User: A glycine in a loop of the ribosome maturation factor RimM, from Proteinivorax, offers its bare backbone to an 84-residue minibinder.

The target is: MNKERIKVGKIVTTHGIKGEVKVVPLTDFEERFNRGEKLYINNKLYIIEKSRFHKQQFCIKFTGYDDINKVSHLVNQFLEINKSDIKNLPKDRFYFFQLEGCNVYTSTGEFLGVLTSVKRTGSNDVYIVKGEREFLIPALKKVVTKVDVDNKRIVITPMEGMLD

The starting binder is: NLLESYGLLSLPDYKLFIKLKAKNAIEEAIKLAQKLIERLKKLIKEAKKDPEEYEEEIESFEEFLEYYKKEQEKLIKQYEKNNQ

In silico complex, binder last:
Amino acid sequence: MNKERIKVGKIVTTHGIKGEVKVVPLTDFEERFNRGEKLYINNKLYIIEKSRFHKQQFCIKFTGYDDINKVSHLVNQFLEINKSDIKNLPKDRFYFFQLEGCNVYTSTGEFLGVLTSVKRTGSNDVYIVKGEREFLIPALKKVVTKVDVDNKRIVITPMEGMLD
Amino acid sequence: NLLESYGLLSLPDYKLFIKLKAKNAIEEAIKLAQKLIERLKKLIKEAKKDPEEYEEEIESFEEFLEYYKKEQEKLIKQYEKNNQ
Repeated sequence: MNKERIKVGKIVTTHGIKGEVKVVPLTDFEERFNRGEKLYINNKLYIIEKSRFHKQQFCIKFTGYDDINKVSHLVNQFLEINKSDIKNLPKDRFYFFQLEGCNVYTSTGEFLGVLTSVKRTGSNDVYIVKGEREFLIPALKKVVTKVDVDNKRIVITPMEGMLD
Repeated sequence: NLLESYGLLSLPDYKLFIKLKAKNAIEEAIKLAQKLIERLKKLIKEAKKDPEEYEEEIESFEEFLEYYKKEQEKLIKQYEKNNQ
């Protein structure tokens, strides 16, 4: 059990024949995937040799994994970091797991629901909030005014028409 | 879109090819390689109509094409040697 680790990405397929993989990030902290960063897959340590962002995904090559045979078994596996590394995030940056399960309220106190997932887009992340209905909340600074992951509370100030 | 479909299937095709080689199904592997080579040539031609959009796909397709061509050549030589 990897209770001491958190998921920061998911390998969704291979890319080419030379050991690259496509990764959907599970955090808005993109520097997690820079060259030289260390990640775990199934309790084994991997080091990023190179990465690039393209079409909402990272294309990553790990040091020492130079062909598709060495990485094909990694498809559908998660990239993880130690839980202790969470405290190194810049202010106002979060892993998706920290946001999931938070109760979402308007600035006037109305409960909208629970944040169930975060969807990465080309411009802004979108919070998927499920209550009596589903809300798609853009993670803009002027919309998401408070994030308190310790108390599982997110406050939004919706733009006109956003909640219709 | 044909280009997006092949991107989703490239790993399954590769796994099947490896499985056929591991089972020593030489003739079947040769035939699969030929089919994949022909498909990859068509995909590369189509993707090159908009190379800025499909730069990553073209790179992947060309890597697989070179791989299957080399592997098929090896398999054909093996098949001919086994049938002397």

How do they meet?

Model: The binder's third helix runs across that glycine, target Gly16, and reaches target Arg52 and Lys55. Its first helix rests against target Ile68 and Asn69. All structures and binding outcomes here are computed predictions, not measurements. Each variant is built on the template, the best design so far.

User: Binder Glu53 forms a salt bridge with target Lys55, Glu63 hydrogen-bonds to target Ile17's backbone, and Phe64 covers target Gly16, Ile17 and Ile68. Do glutamate 53 to glutamine, glutamate 63 to leucine and phenylalanine 64 to tyrosine make a stronger or weaker binder?

Model: Far weaker, by prediction, with no reliable pose. Lost polar contacts or a buried hydroxyl could be responsible.

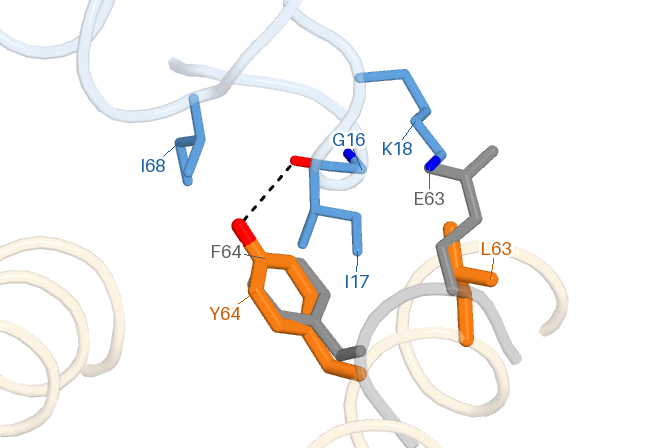
Phenylalanine 64 to tyrosine and glutamate 63 to leucine by target Gly16, Ile17, Lys18 and Ile68, with old side chains gray, new ones orange and the target blue. Throughout, dashed lines are the polar contacts of just the one model drawn; the discussion ignores those that don't recur across predictions.

User: Binder Lys15, in the first helix, grazes target Ser72. Is binding preserved with lysine 15 to arginine?

Model: Essentially preserved, as modelled, so the template stays. Arginine hydrogen-bonds to target Asn69 and Ser72, but binder Tyr14 loses its bond to Asn69, perhaps cancelling the gain.

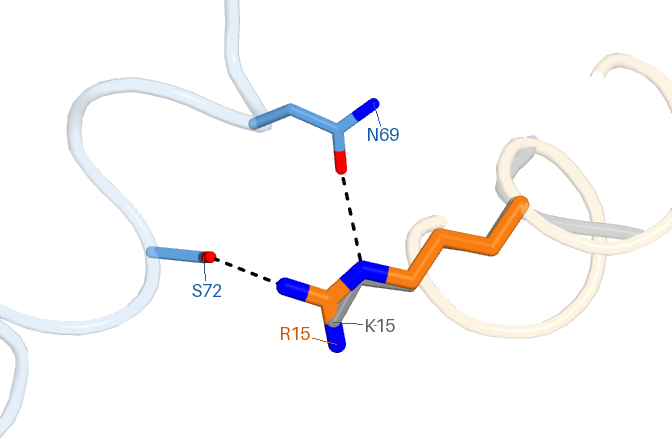
Lysine 15 to arginine by target Asn69 and Ser72, with the old binder overlaid on the new pose.

User: Binder Tyr14 touches target Ile17, Ile68 and Asn69, while binder Glu63 and Tyr67 also meet Ile17. Where does binding move with tyrosine 14 to tryptophan, glutamate 63 to aspartate and tyrosine 67 to methionine?

Model: Sharply downward in the prediction, leaving no dependable pose. Tryptophan may be too bulky, or aspartate too short.

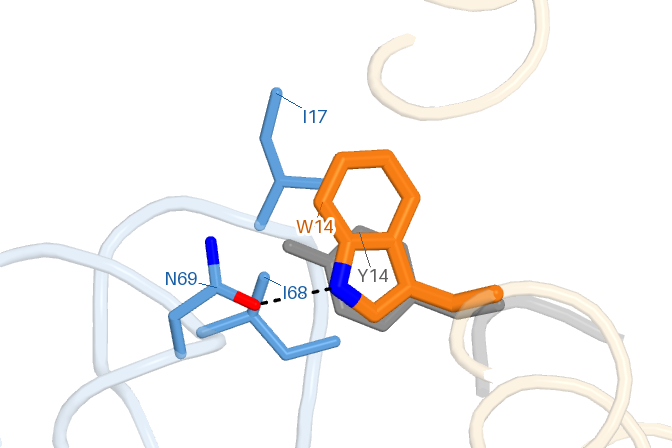
Tyrosine 14 to tryptophan by target Ile17, Ile68 and Asn69.

User: Binder Glu59 pairs with target Arg52, while Ser60 and Glu63 bond to the target loop's backbone. Imagine glutamate 59 to aspartate, serine 60 to tyrosine and glutamate 63 to asparagine. How does affinity compare?

Model: Predicted affinity is much lower, and the placement is uncertain. The shorter side chains may miss their partners, and tyrosine may crowd the loop.

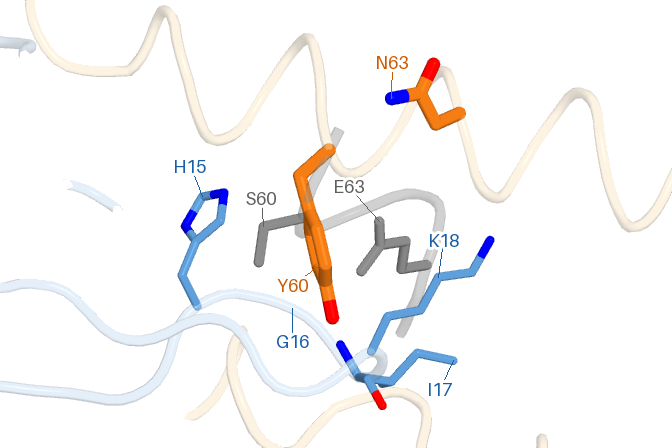
Serine 60 to tyrosine and glutamate 63 to asparagine along target His15 to Lys18.

User: Binder Glu57, in the third helix, only brushes target Lys55. Is binding stronger or weaker with glutamate 57 to glutamine?

Model: Far weaker, as computed, with no trustworthy pose. So faint a contact hardly explains this, though attraction to the lysine may matter.

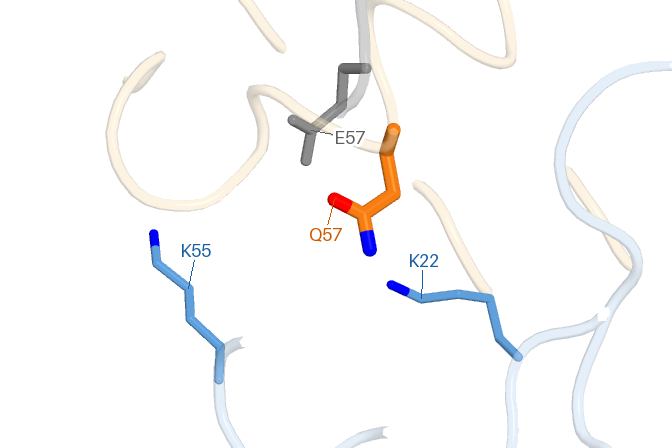
Glutamate 57 to glutamine near target Lys22 and Lys55.

User: Binder Glu63 bonds to target Ile17's backbone and leans on target Lys18. Does binding survive glutamate 63 to glutamine?

Model: It is predicted to improve, and this becomes the template. Glutamine keeps both contacts, while binder Tyr14 leaves target Ile17. The contacts don't explain the gain, but a neutral amide may be easier to bury against backbone.

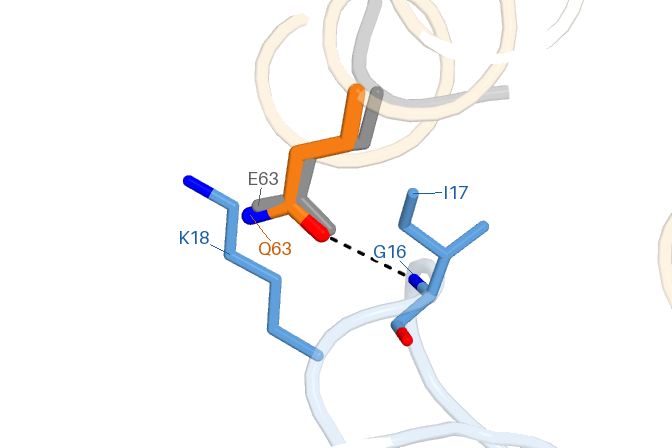
Glutamate 63 to glutamine by target Gly16, Ile17 and Lys18.

User: Binder Glu53 and Glu56 pair with target Lys55 and Arg52, and binder Phe64 covers the target's Ile17 and Ile68. Which way does binding go with glutamate 53 to alanine, glutamate 56 to alanine and phenylalanine 64 to glutamate?

Model: Steeply downward, as modelled, without a settled pose. Two salt-bridging groups disappear and a charge faces a greasy patch, and any of these could contribute.

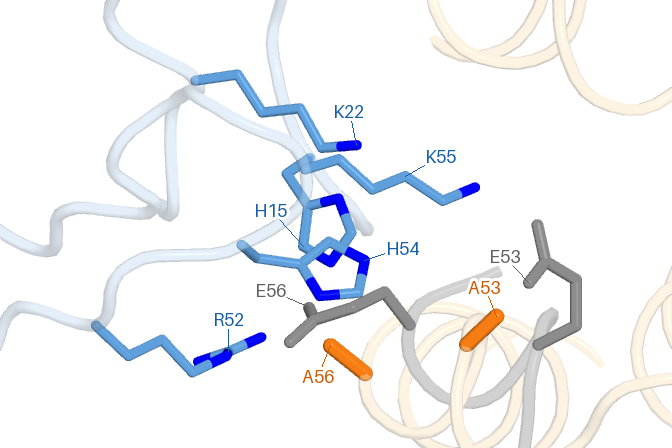
Glutamate 56 to alanine and glutamate 53 to alanine near target Arg52, His54 and Lys55.

User: Binder Tyr14 bonds to target Asn69, Glu57 now pairs with target Lys55, and Phe64 still covers the isoleucines. How does affinity compare after tyrosine 14 to phenylalanine, glutamate 57 to arginine and phenylalanine 64 to valine?

Model: Expected affinity is far lower, and no clear pose emerges. Arginine may repel the lysine, and valine may leave a gap.

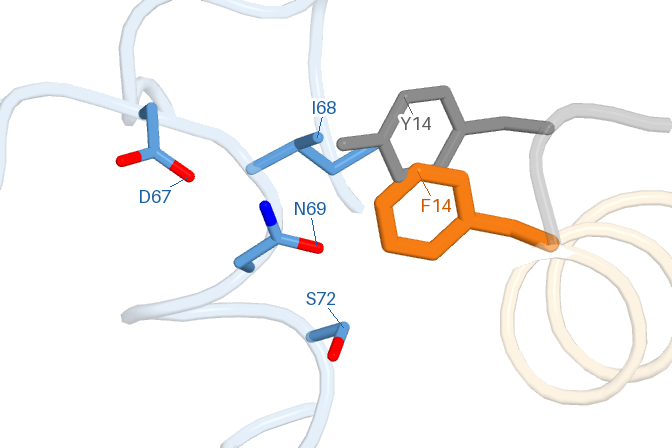
Tyrosine 14 to phenylalanine by target Asp67, Ile68, Asn69 and Ser72.

User: Binder Lys15 skims target Ser72, while Glu27 and Glu46, in the binder's second helix, make no lasting target contact. Do lysine 15 to leucine, glutamate 27 to lysine and glutamate 46 to leucine strengthen or weaken binding?

Model: They strengthen predicted binding, and all three enter the template. Their target contacts are unchanged, so the gain is unexplained and no single replacement earns the credit.

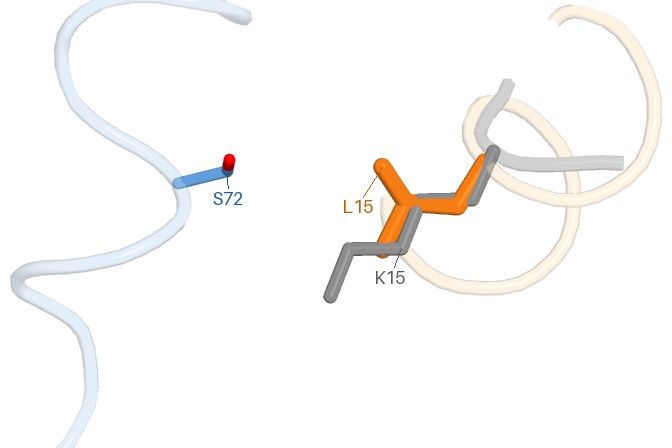
Lysine 15 to leucine near target Ser72.

User: Binder Glu56 lies against target His15 and His54 and pairs with target Arg52. Is binding preserved with glutamate 56 to glutamine?

Model: Yes, predicted binding is about the same, and the template stays. Glutamine keeps target His54 and hydrogen-bonds to target Lys22, suggesting this salt bridge is replaceable.

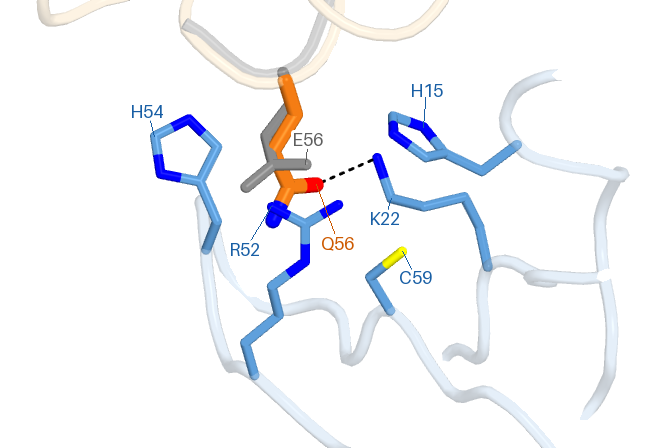
Glutamate 56 to glutamine among target His15, Lys22, Arg52 and His54.

User: Binder Leu8, in the first helix, scarcely reaches target Thr13. If the template acquires leucine 8 to phenylalanine, where does binding move?

Model: Probably nowhere, as the prediction stays flat and leucine remains. The ring finds no steady partner, so this position seems peripheral.

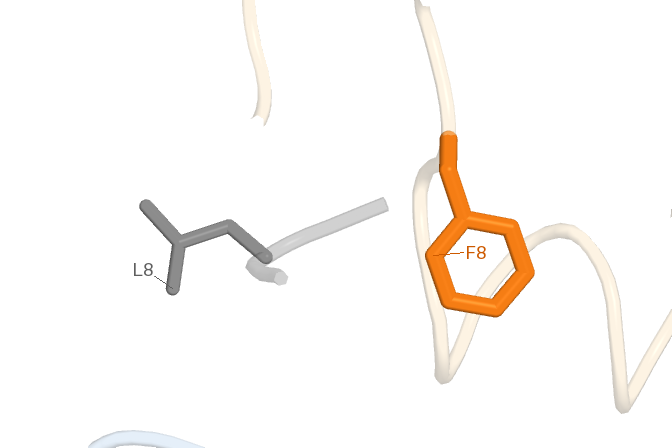
Leucine 8 to phenylalanine, with the old binder overlaid on the new pose and no target residue close enough to draw.

User: Binder Leu11 touches target Thr14 and Ile68, Ser60 bonds to target Gly16, and Glu71 has no steady target partner. Imagine leucine 11 to aspartate, serine 60 to glutamate and glutamate 71 to tyrosine. How does affinity compare?

Model: Computed affinity is far lower, with no credible pose. The new acids may be costly to bury.

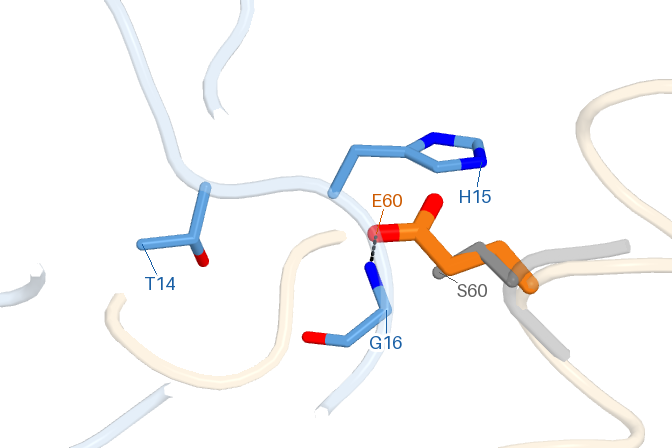
Serine 60 to glutamate by target Thr14, His15 and Gly16.

User: Binder Ser60 hydrogen-bonds to target Gly16's backbone. Does serine 60 to isoleucine alone give a stronger or weaker binder?

Model: A much weaker one is predicted, with its placement unresolved. Isoleucine has no hydroxyl, and its branched bulk probably prevents a close approach to the glycine.

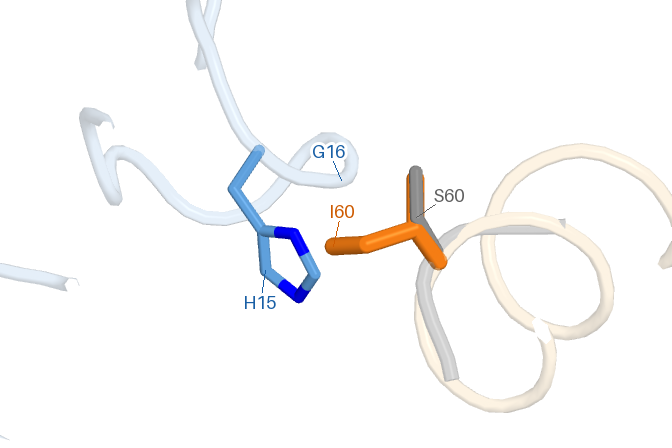
Serine 60 to isoleucine by target His15 and Gly16, with the variant overlaid on the earlier pose.

User: Binder Glu59 bonds to target His15 and pairs with target Arg52, but sits near the target's negative Glu20. Is binding preserved with glutamate 59 to arginine?

Model: No, modelled binding is greatly reduced, and no firm pose remains. Repulsion from target Arg52 plausibly outweighs any attraction to Glu20.

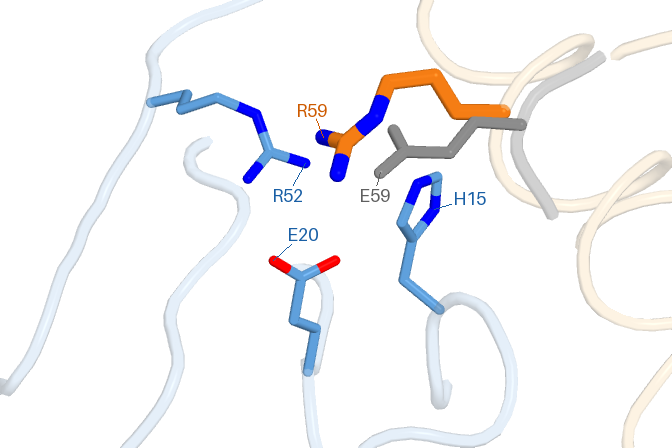
Glutamate 59 to arginine among target His15, Glu20 and Arg52.

User: Binder Leu11, in the first helix, nestles against target Thr14 and Ile68. Which way does leucine 11 to alanine move binding?

Model: Far downward, by prediction. Alanine reaches only target Ile68. Binder Tyr14 switches its hydrogen bond from target Asn69 to Asp67, and binder Glu59 loses its bond to target His15. Leucine's bulk may seat the whole interface.

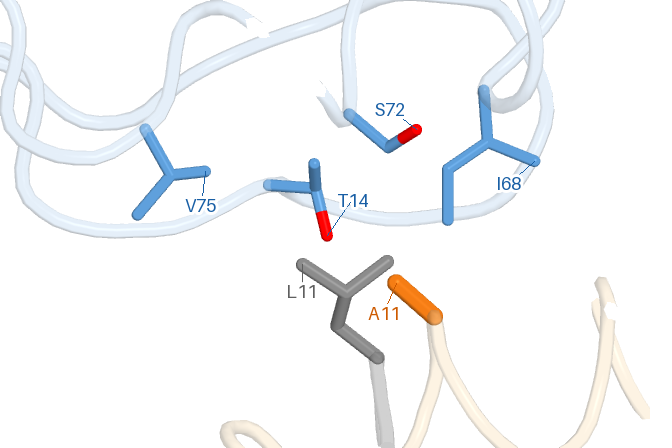
Leucine 11 to alanine by target Thr14, Ile68, Ser72 and Val75.

User: Binder Leu2 has no lasting target contact, Tyr14 meets target Ile68 and Asn69, and binder Ile18 grazes that asparagine. How does affinity compare with leucine 2 to tyrosine, tyrosine 14 to asparagine and isoleucine 18 to glutamate?

Model: Predicted affinity is much lower, without a reliable pose. Losing the ring at 14 is a plausible cause, though this variant doesn't isolate it.

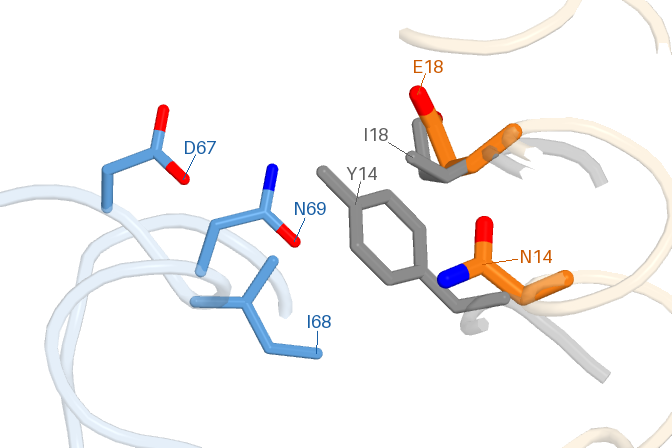
Tyrosine 14 to asparagine and isoleucine 18 to glutamate by target Asp67, Ile68 and Asn69.

User: Binder Tyr14 rests on target Ile68 and Asn69, hydrogen-bonding to the latter. Is binding stronger or weaker with only tyrosine 14 to phenylalanine?

Model: Weaker, as modelled. The ring keeps its packing, but the hydrogen bond goes, as does binder Glu59's bond to target His15. The hydroxyl therefore appears useful.

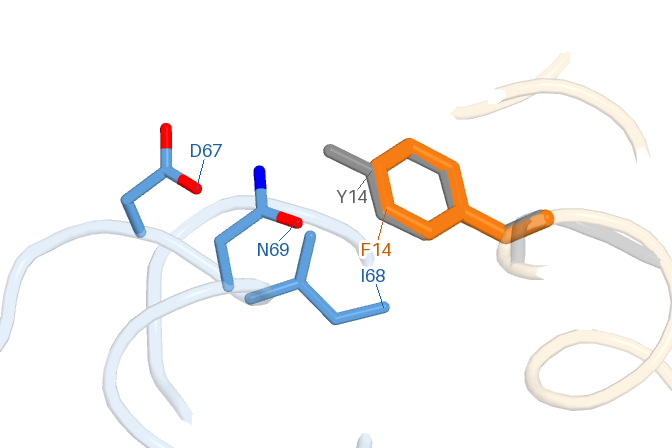
Tyrosine 14 to phenylalanine by target Asp67, Ile68 and Asn69.

User: Binder Glu56 still touches target His15 and His54 and pairs with target Arg52. Is binding preserved with glutamate 56 to methionine?

Model: Preserved and improved in the prediction, making this the template. Methionine gives up the salt bridge but fits against target His15, Arg52, His54 and Cys59. Since glutamine also removes the charge without a gain, the broader nonpolar packing is the likely reason.

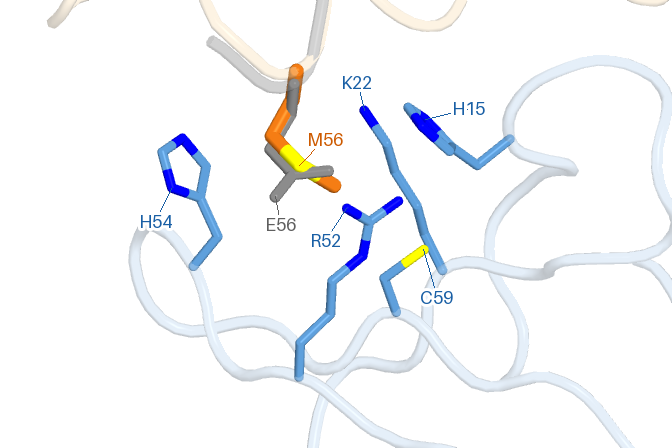
Glutamate 56 to methionine among target His15, Arg52, His54 and Cys59.

User: Which design is best overall?

Model: This one: NLLESYGLLSLPDYLLFIKLKAKNAIKEAIKLAQKLIERLKKLIKLAKKDPEEYEMEIESFEQFLEYYKKEQEKLIKQYEKNNQ

It carries lysine 15 to leucine, glutamate 27 to lysine, glutamate 46 to leucine, glutamate 56 to methionine and glutamate 63 to glutamine. Its predicted binding is far better than the starting binder's, and its interface is modelled with confidence.

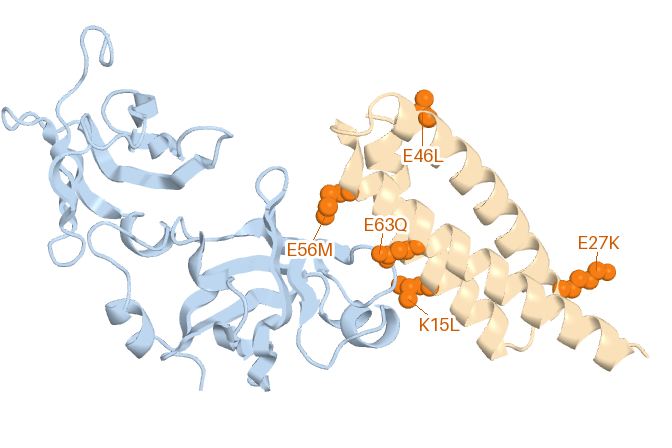
The final complex, with the target pale blue, the binder pale orange and the replaced side chains as orange spheres.

User: What does this target want from a binder?

Model: On the binder's third helix, the predictions favor a small serine at 60 and a neutral glutamine at 63, bonding to the backbone of target Gly16 and Ile17. They favor flexible, nonpolar methionine at 56, but glutamates at 57 and 59, facing target Lys55 and Arg52. Binder Glu53, Phe64 and Tyr67 also make steady contacts, though no variant tests them singly.

On the first helix, the predictions favor leucine's bulk at 11 and tyrosine, hydroxyl included, at 14, around target Ile68 and Asn69. They argue against shrinking 11, putting bulk at 60, neutralizing 57 or reversing the charge at 59.